Biochemist: The target is small ribosomal subunit protein uS10: MTQSARIKLTSTSLPKLDGVCTEILGIGKKTGVRVKGPTPLPVKRLNVVTRKSPCGNGTETYEKWEMRMHRRIIDLNADDKAIRQLMRLKIPDDVYIELSLK

The starting nanobody, numbered sequentially along its chain, is: QVKLQESGGGLVQPGGSLRLSCASSVPIIIFKELGWYRQAPGKQRELVAGITDDGSTNYADSVKGRFTISRDDAKNTVFLQMNSLTTEDTAVYYCNAYLDWRNTSQDYWGQGTQVTVSS

Backbone model:
């Protein structure tokens, strides 16, 4: 029985993102399943607008910040052993992980 | 695609038994909860039985003591043993699987199997 799973990872932290990707690749090696990726996706740039302290004359000023959201795709043939290790994976809070079953 | 295929439905007399099966195209250990729902004509779909990844079960009051949900992780199959059936159990029965992992929550449904209890 061959199963396919796609994992999409998103983070503002490249070291943490790459670390999680390395752990997923390690699961593939340990369990003998085929793994494709990590495939980088275009960086998603988010503008965050915050209001600076208003000056006393009623003029408002704003500050723009750019968040860089780095994204990766990993595909693997998920068998029971791979899934069990994947479910036990420790993931940093600032790494967003979505799972899509094919 | 995740596919859930129900089987085992059919026509049975009151007091009879049926065993429903739901085969999954993916390992069922990935799901936080698996379950059976039913929908009788003109009624809303209702939970019949659920089983969690740790083996805990939950049953609708109307089926407690008569129905038993179980799972076979090696065969990727969920079962519903239905005993002491009455005409009130007539419905389409749906298999449900609930994925809940990190940033993904999603339900998967089978197409349903008809159970008819009639004398």
């Amino acid at each position: 029985m061959t199963q396919s799973a796609r994992i999409k990872l998103t983070s503002t932290s490249l070291p943490k993102l790459d670390g999680v990707c390395t752990e997923i690749l390690g699961i593939g090696k340990k369990t003998g399943v085929r793994v494709k990726g990590p495939t980088p996706l275009p960086v998603k740039r988010l503008n965050v607008v915050t209001r600076k302290s208003p000056c006393g004359n009623g003029t408002e000023t704003y500050e723009k910040w750019e968040m860089r959201m780095h994204r990766r795709i990993i595909d693997l043939n998920a068998d029971d052993k791979a899934i069990r290790q994947l479910m036990r994976l420790k993931i940093p809070d600032d790494v967003y992980i979505e799972l899509s079953l094919k | 695609q995740v596919k859930l295929q129900e089987s085992g439905g059919g026509l049975v007399q009151p007091g009879g038994s049926l065993r429903l099966s739901c085969a999954s195209s993916v390992p069922i250990i990935i799901f936080k909860e698996l379950g059976w729902y039913r929908q009788a004509p003109g009624k809303q779909r209702e939970l019949v039985a659920g089983i969690t990844d740790d083996g805990s079960t939950n049953y609708a009051d109307s089926v407690k003591g008569r129905f038993t949900i179980s799972r076979d992780d090696a065969k990727n199959t969920v079962f519903l043993q239905m005993n002491s059936l009455t005409t009130e159990d007539t419905a389409v029965y749906y298999c449900n699987a609930y994925l809940d992992w990190r940033n993904t929550s999603q339900d998967y449904w089978g197409q349903g199997t008809q159970v008819t209890v009639s004398s």

Structural biologist: All structures and outcomes here, including every statement about binding, are computed rather than measured.

Biochemist: What does L99→V do in the binder's CDR3?

Structural biologist: The binder's L99 rests against the target's own L99. With valine the variant ranks worse, and no reliable binding mode emerges. The shorter side chain may fall short of that hydrophobic partner.

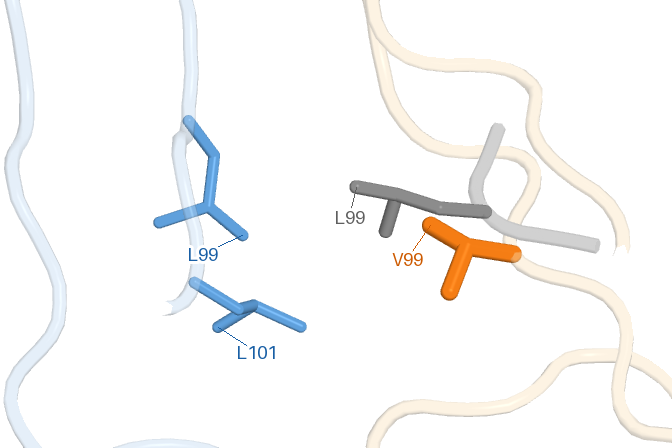
L99→V beside target L99 and L101, with the old side chain gray, the new one orange and target residues blue. Throughout, dashed lines are the polar contacts of just the one model drawn; the discussion ignores those that don't recur across predictions.

Biochemist: And W101→S, in the same loop?

Structural biologist: The tryptophan lies against target L86, M87, I97 and L99. Predicted affinity decreases, and the complex becomes uncertain. Serine is presumably too small and polar to cover this greasy patch.

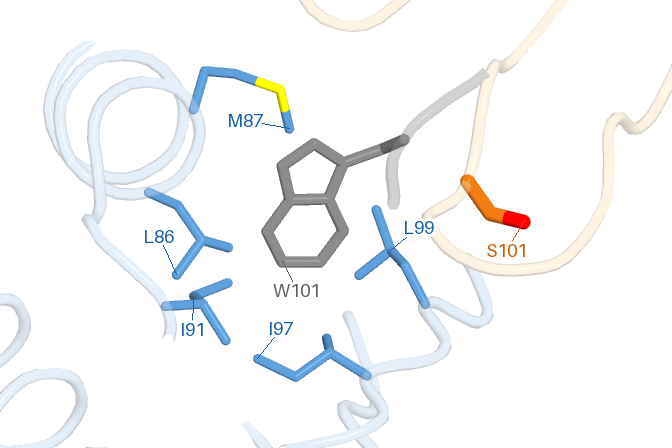
W101→S, overlaid on the earlier pose, with target L86, M87, I97 and L99.

Biochemist: What about P27→I in CDR1?

Structural biologist: The proline touches only target I83. This variant ranks better and becomes the current lead. Isoleucine keeps I83, reaches target M1, T2, Q3 and D79, and hydrogen bonds to Q3 through its backbone. Added nonpolar reach and a backbone freed from the proline ring could both help.

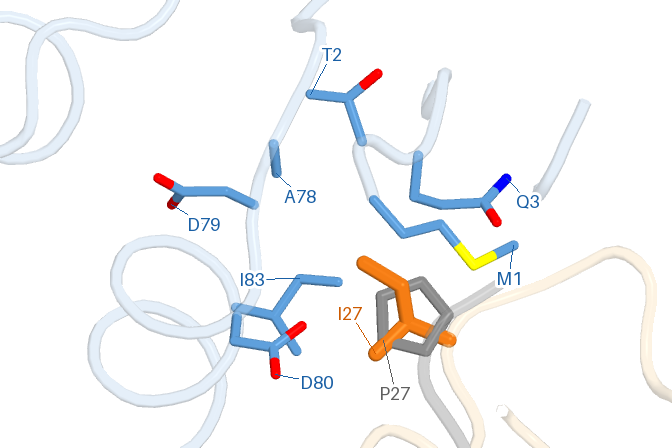
P27→I with target M1, T2, Q3, D79 and I83.

Biochemist: How does I29→L fare on that new lead?

Structural biologist: I29, in CDR1, contacts D80, I83 and R84 on a target helix. The swap is computed to be unfavorable. Leucine retains D80 and R84 but loses I83, suggesting that branching matters even between side chains of equal size.

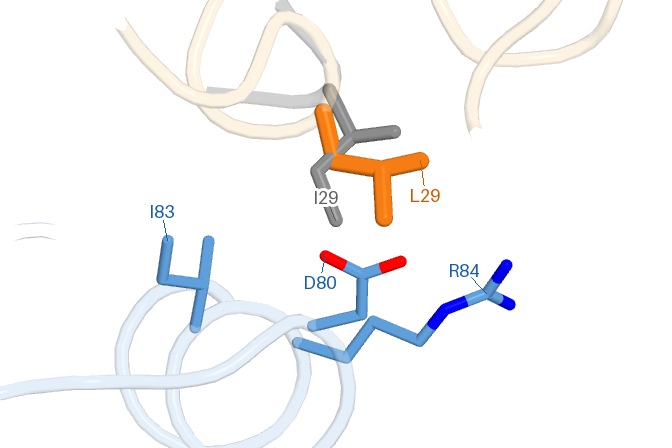
I29→L with target D80, I83 and R84.

Biochemist: And its neighbor, I30→P?

Structural biologist: In the current lead, I30 meets target I83, M87, L99 and L101. Predicted affinity is essentially unchanged, so isoleucine stays. Proline keeps only I83 and M87, and binder V26 and I27 shed some contacts too. Meanwhile, binder W101 gains a hydrogen bond to the target's M87 backbone, which may offset the losses.

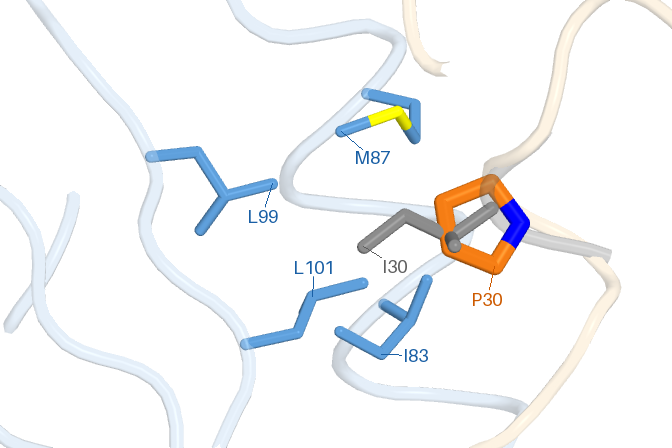
I30→P with target I83, M87, L99 and L101.

Biochemist: Back in CDR3, what happens with W101→T?

Structural biologist: This again replaces the ring covering target L86, M87, I97 and L99. The variant ranks far worse and cannot be placed with confidence. Like serine, threonine probably lacks the broad hydrophobic face this patch calls for.

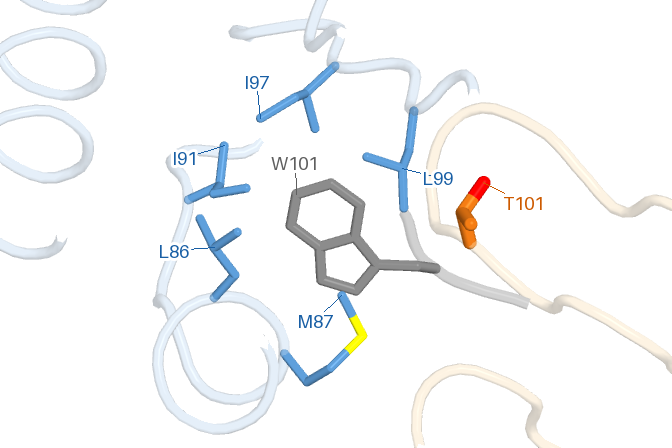
W101→T, overlaid on the earlier pose, with target L86, M87, I97 and L99.

Biochemist: Suppose I29→E and I30→F come together.

Structural biologist: I29 sits against target D80, I83 and R84, and I30 against I83, M87, L99 and L101. Predicted affinity increases, and both swaps carry forward. E29 forms a salt bridge with target R84, while F30 keeps the same hydrophobic partners. Binder I27 trades the target's N-terminus for D80 and R84. Charge pairing and aromatic bulk are both plausible gains, but this variant cannot separate them.

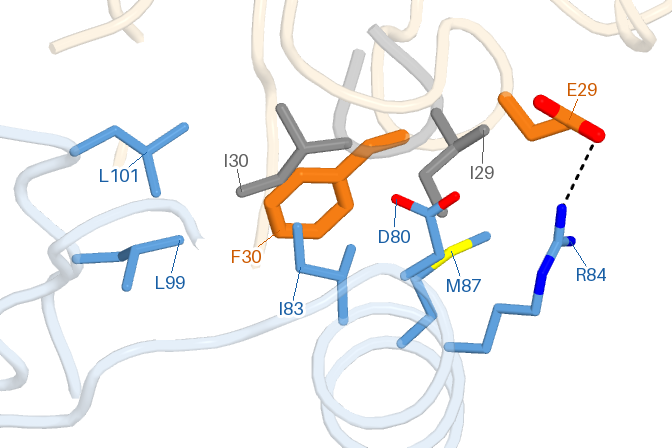
I29→E and I30→F with target D80, I83, R84, M87, L99 and L101.

Biochemist: From there, what does E29→W do?

Structural biologist: It replaces the glutamate paired with target R84. The swap is computed to be strongly unfavorable, with no dependable model of the complex. Tryptophan can stack against arginine, but here that apparently cannot substitute for an opposite charge.

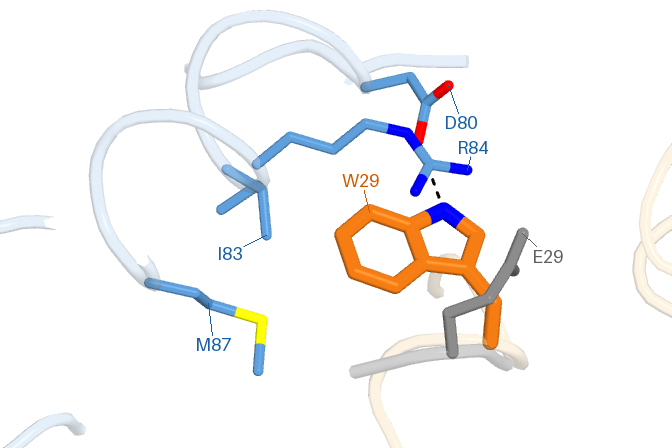
E29→W with target D80, I83, R84 and M87.

Biochemist: How about I27→V with T104→Q?

Structural biologist: I27 leans on target D80, I83 and R84, and T104, in CDR3, hydrogen bonds to the backbone of target L99. The pair ranks far worse, leaving the binding mode unresolved. Valine offers less reach, and glutamine may hold its polar group too far out. Either could be responsible.

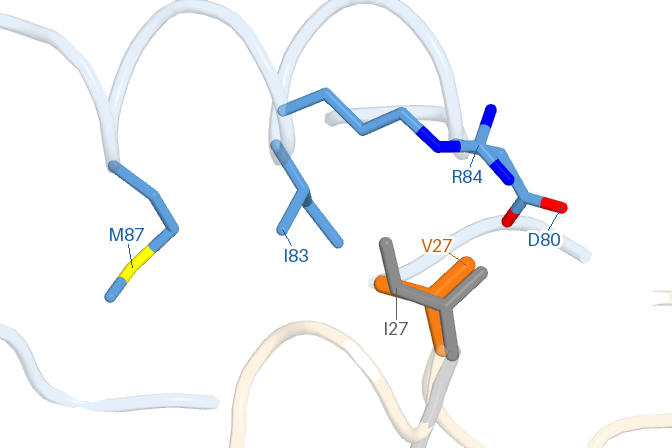
The I27→V swap with target D80, I83, R84 and M87.

Biochemist: And T104→W alone?

Structural biologist: The threonine's partner is that L99 backbone, on a target strand. Predicted affinity decreases sharply, and no convincing complex appears. Tryptophan removes the hydroxyl and probably crowds a spot where the chains run close together.

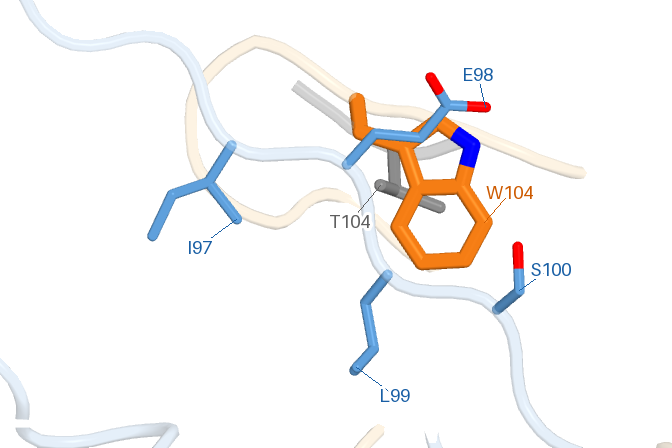
T104→W with target I97, E98, L99 and S100.

Biochemist: What does E29→Q give?

Structural biologist: E29 makes the salt bridge to target R84. With glutamine the variant ranks far worse, and its placement is uncertain. Because glutamine keeps nearly the same shape while dropping the charge, this is the clearest suggestion that the current lead depends on that charge.

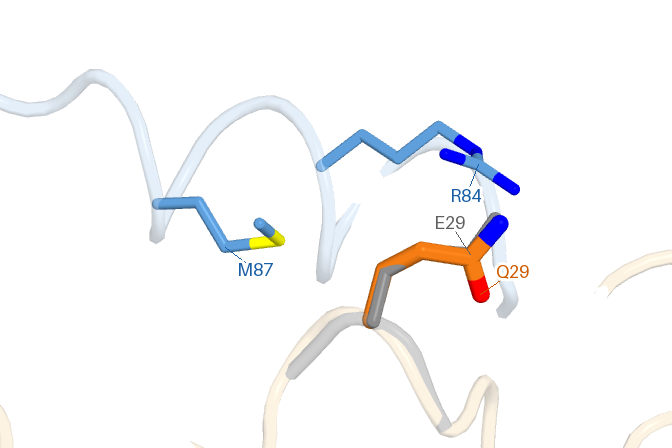
E29→Q, overlaid on the earlier pose, with target R84 and M87.

Biochemist: Take I27→F together with N103→Y.

Structural biologist: I27 contacts target D80, I83 and R84. N103, in CDR3, nestles against target Y96 and I97, and bonds to the I97 backbone through both its main chain and its side chain. The combination is computed to be highly unfavorable and yields no trustworthy pose. Tyrosine would give up the amide's hydrogen bonding, and either ring might be too bulky, but their effects are entangled.

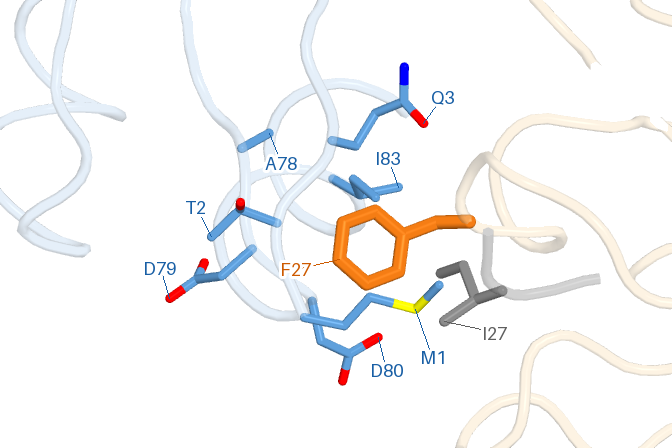
The I27→F swap with target M1, T2, Q3, D79, D80 and I83.

Biochemist: What about F30→I with R102→M?

Structural biologist: F30 spans target I83, M87, L99 and L101. R102, in CDR3, touches target I91 and I97 and hydrogen bonds to the L89 backbone. Predicted affinity decreases. I30 reaches only M87, and M102 keeps I91 and I97 but loses the hydrogen bond. Binder W101 also shifts its hydrogen bond from the backbone of target L86 to that of M87. The losses at either swapped position could explain the drop.

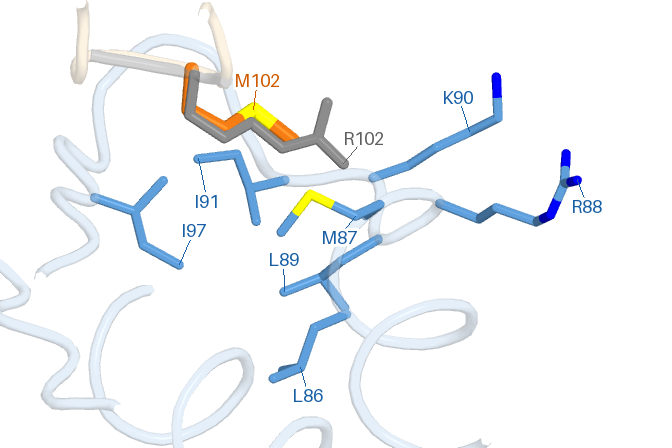
The R102→M swap with target L86, M87, L89, I91 and I97.

Biochemist: How does T104→M do?

Structural biologist: Again, the threonine bonds to the target's L99 backbone. This variant ranks far worse, without a well-defined complex. Methionine is flexible but has no hydroxyl, so it probably leaves that backbone group unsatisfied.

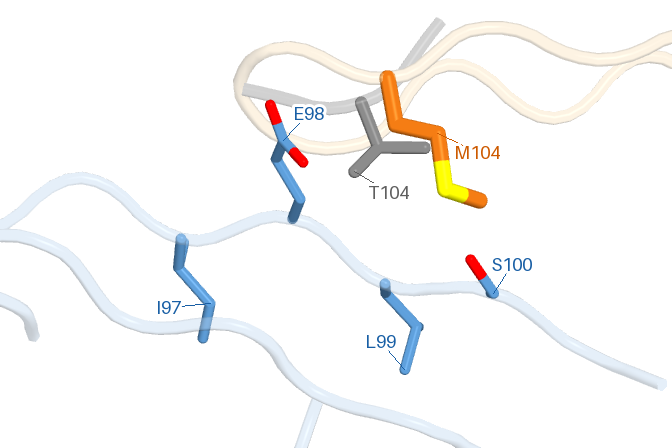
T104→M with target I97, E98, L99 and S100.

Biochemist: And T104→S?

Structural biologist: That takes the methyl off the residue bonded to target L99. The swap is computed to be unfavorable, though less so than methionine or tryptophan. Serine preserves the hydrogen bond, so the contacts do not explain the decline. Threonine's branch may help hold the hydroxyl or the loop in position.

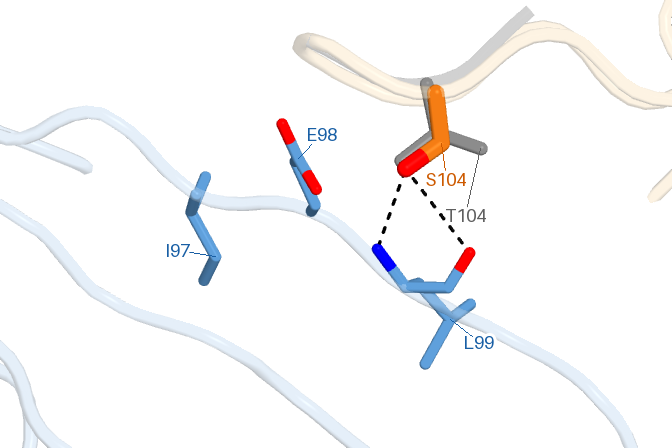
T104→S with target I97, E98 and L99.

Biochemist: What happens when the binder takes both L99→M and T104→G?

Structural biologist: By now the binder's L99 only grazes target L99 and L101, while T104 still bonds to the target's L99 backbone. Predicted affinity decreases steeply, and the pose is unreliable. Glycine's missing hydroxyl would fit the other results at 104, although methionine may contribute.

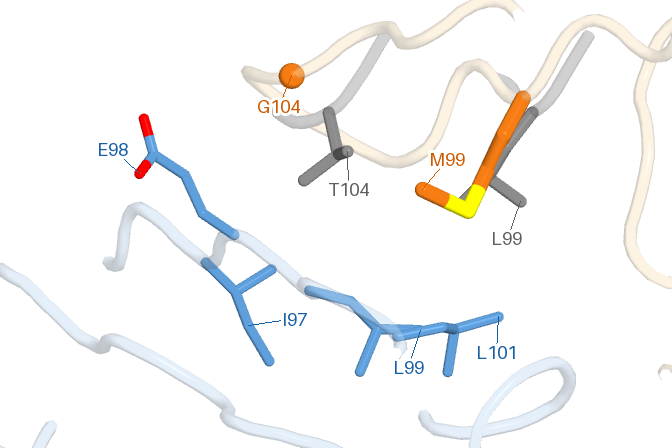
L99→M and T104→G with target I97, E98, L99 and L101.

Biochemist: And I27→V with E29→V?

Structural biologist: Both face the target helix, I27 against D80, I83 and R84, and E29 paired with R84. The variant ranks far worse and has no clear binding mode. Losing the charge is a likely cause, given the glutamine result, but valine at 27 is never tested alone.

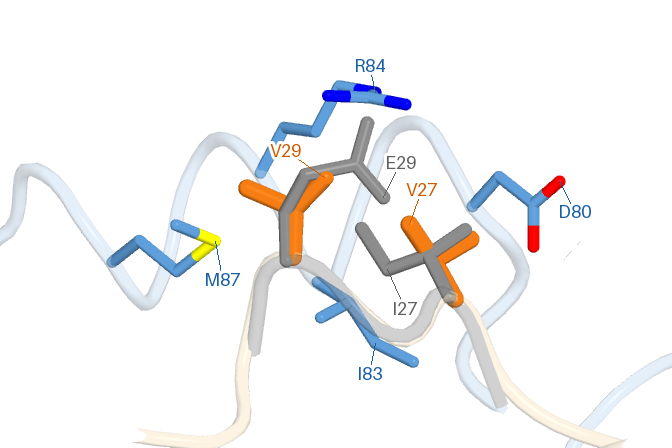
I27→V and E29→V, overlaid on the earlier pose, with target D80, I83, R84 and M87.

Biochemist: What does R102→H do?

Structural biologist: The arginine contacts target I91 and I97 and bonds to the L89 backbone. Predicted affinity increases substantially, making this the current lead. Histidine keeps all those interactions, and binder W101 now touches target L89 as well. So small a change in contacts hardly explains the gain. Perhaps a compact, mostly neutral ring suits these hydrophobic surroundings better than a long, charged chain, while still supplying the hydrogen bond that methionine cannot.

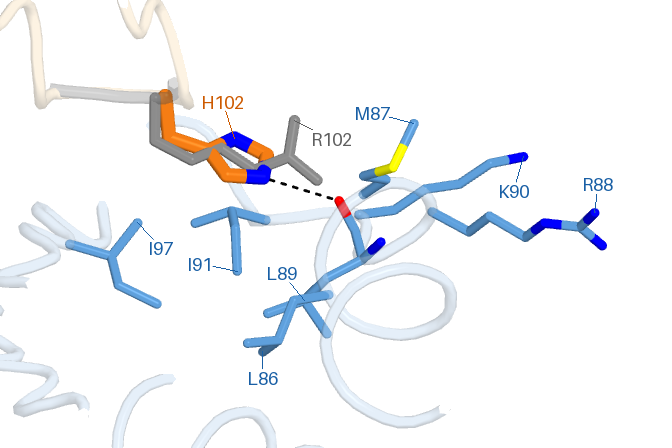
R102→H with target L86, M87, L89, I91 and I97.

Biochemist: And I27→P with E33→D on that lead?

Structural biologist: I27 lies against target D80, I83 and R84, whereas E33, also in CDR1, has no lasting contact with the target. The pair is computed to be strongly unfavorable. Proline keeps the same partners, D33 makes no stable contact either, and binder V26 picks up target I83, so the contacts offer no explanation. Either swap might alter the loop's shape, and proline's showing agrees with the earlier preference for isoleucine.

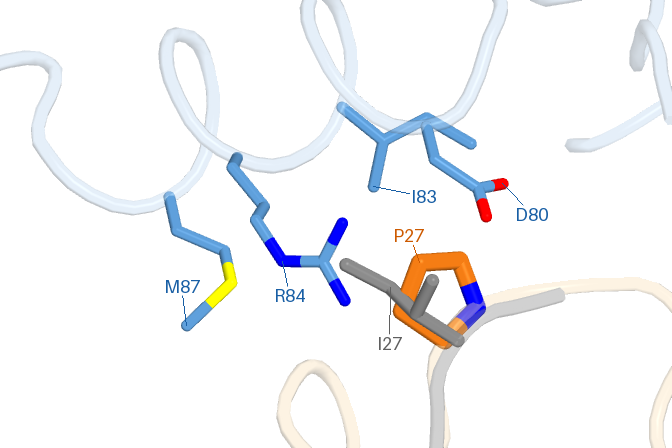
The I27→P swap with target D80, I83, R84 and M87.

Biochemist: Which design comes out best overall?

Structural biologist: The one carrying P27→I, I29→E, I30→F and R102→H. It ranks far better than the start, and its interface is predicted with confidence.

Its sequence is: QVKLQESGGGLVQPGGSLRLSCASSVIIEFFKELGWYRQAPGKQRELVAGITDDGSTNYADSVKGRFTISRDDAKNTVFLQMNSLTTEDTAVYYCNAYLDWHNTSQDYWGQGTQVTVSS

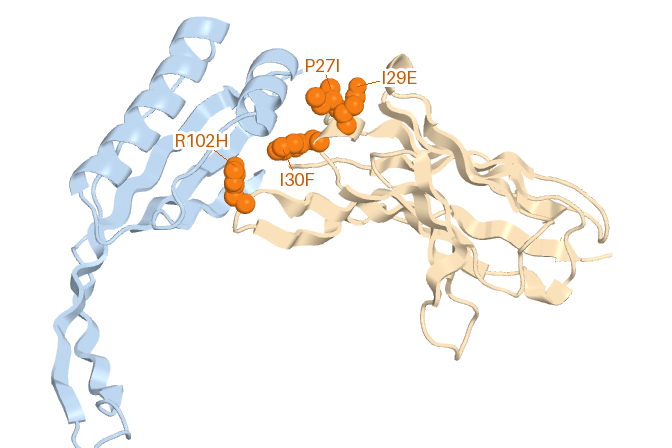
The final complex, with the target pale blue, the binder pale orange and side chains that differ from the start as orange spheres.

Biochemist: So what does this target want from a binder?

Structural biologist: The predictions favor hydrophobic coverage between its helical and strand surfaces, with precisely placed polar partners alongside. In the binder's CDR1, that means isoleucine at 27 against target D80, I83 and R84, and a negative charge at 29 for R84. Phenylalanine at 30 spans target I83, M87, L99 and L101, though its benefit is never isolated.

In CDR3, they favor a large aromatic at 101 over target L86, L89, I97 and L99, and histidine at 102, which combines contact with I91 and I97 with a hydrogen bond to the L89 backbone. Binder N103 and T104 bond to the target strand's backbone at I97 and L99, and threonine outranks every replacement tried at 104.

The changes to avoid, by these predictions, are small polar residues at 101, loss of the charge at 29, and added bulk or loss of the hydroxyl at 104. Proline at 27 and valine at the binder's position 99 are also disfavored.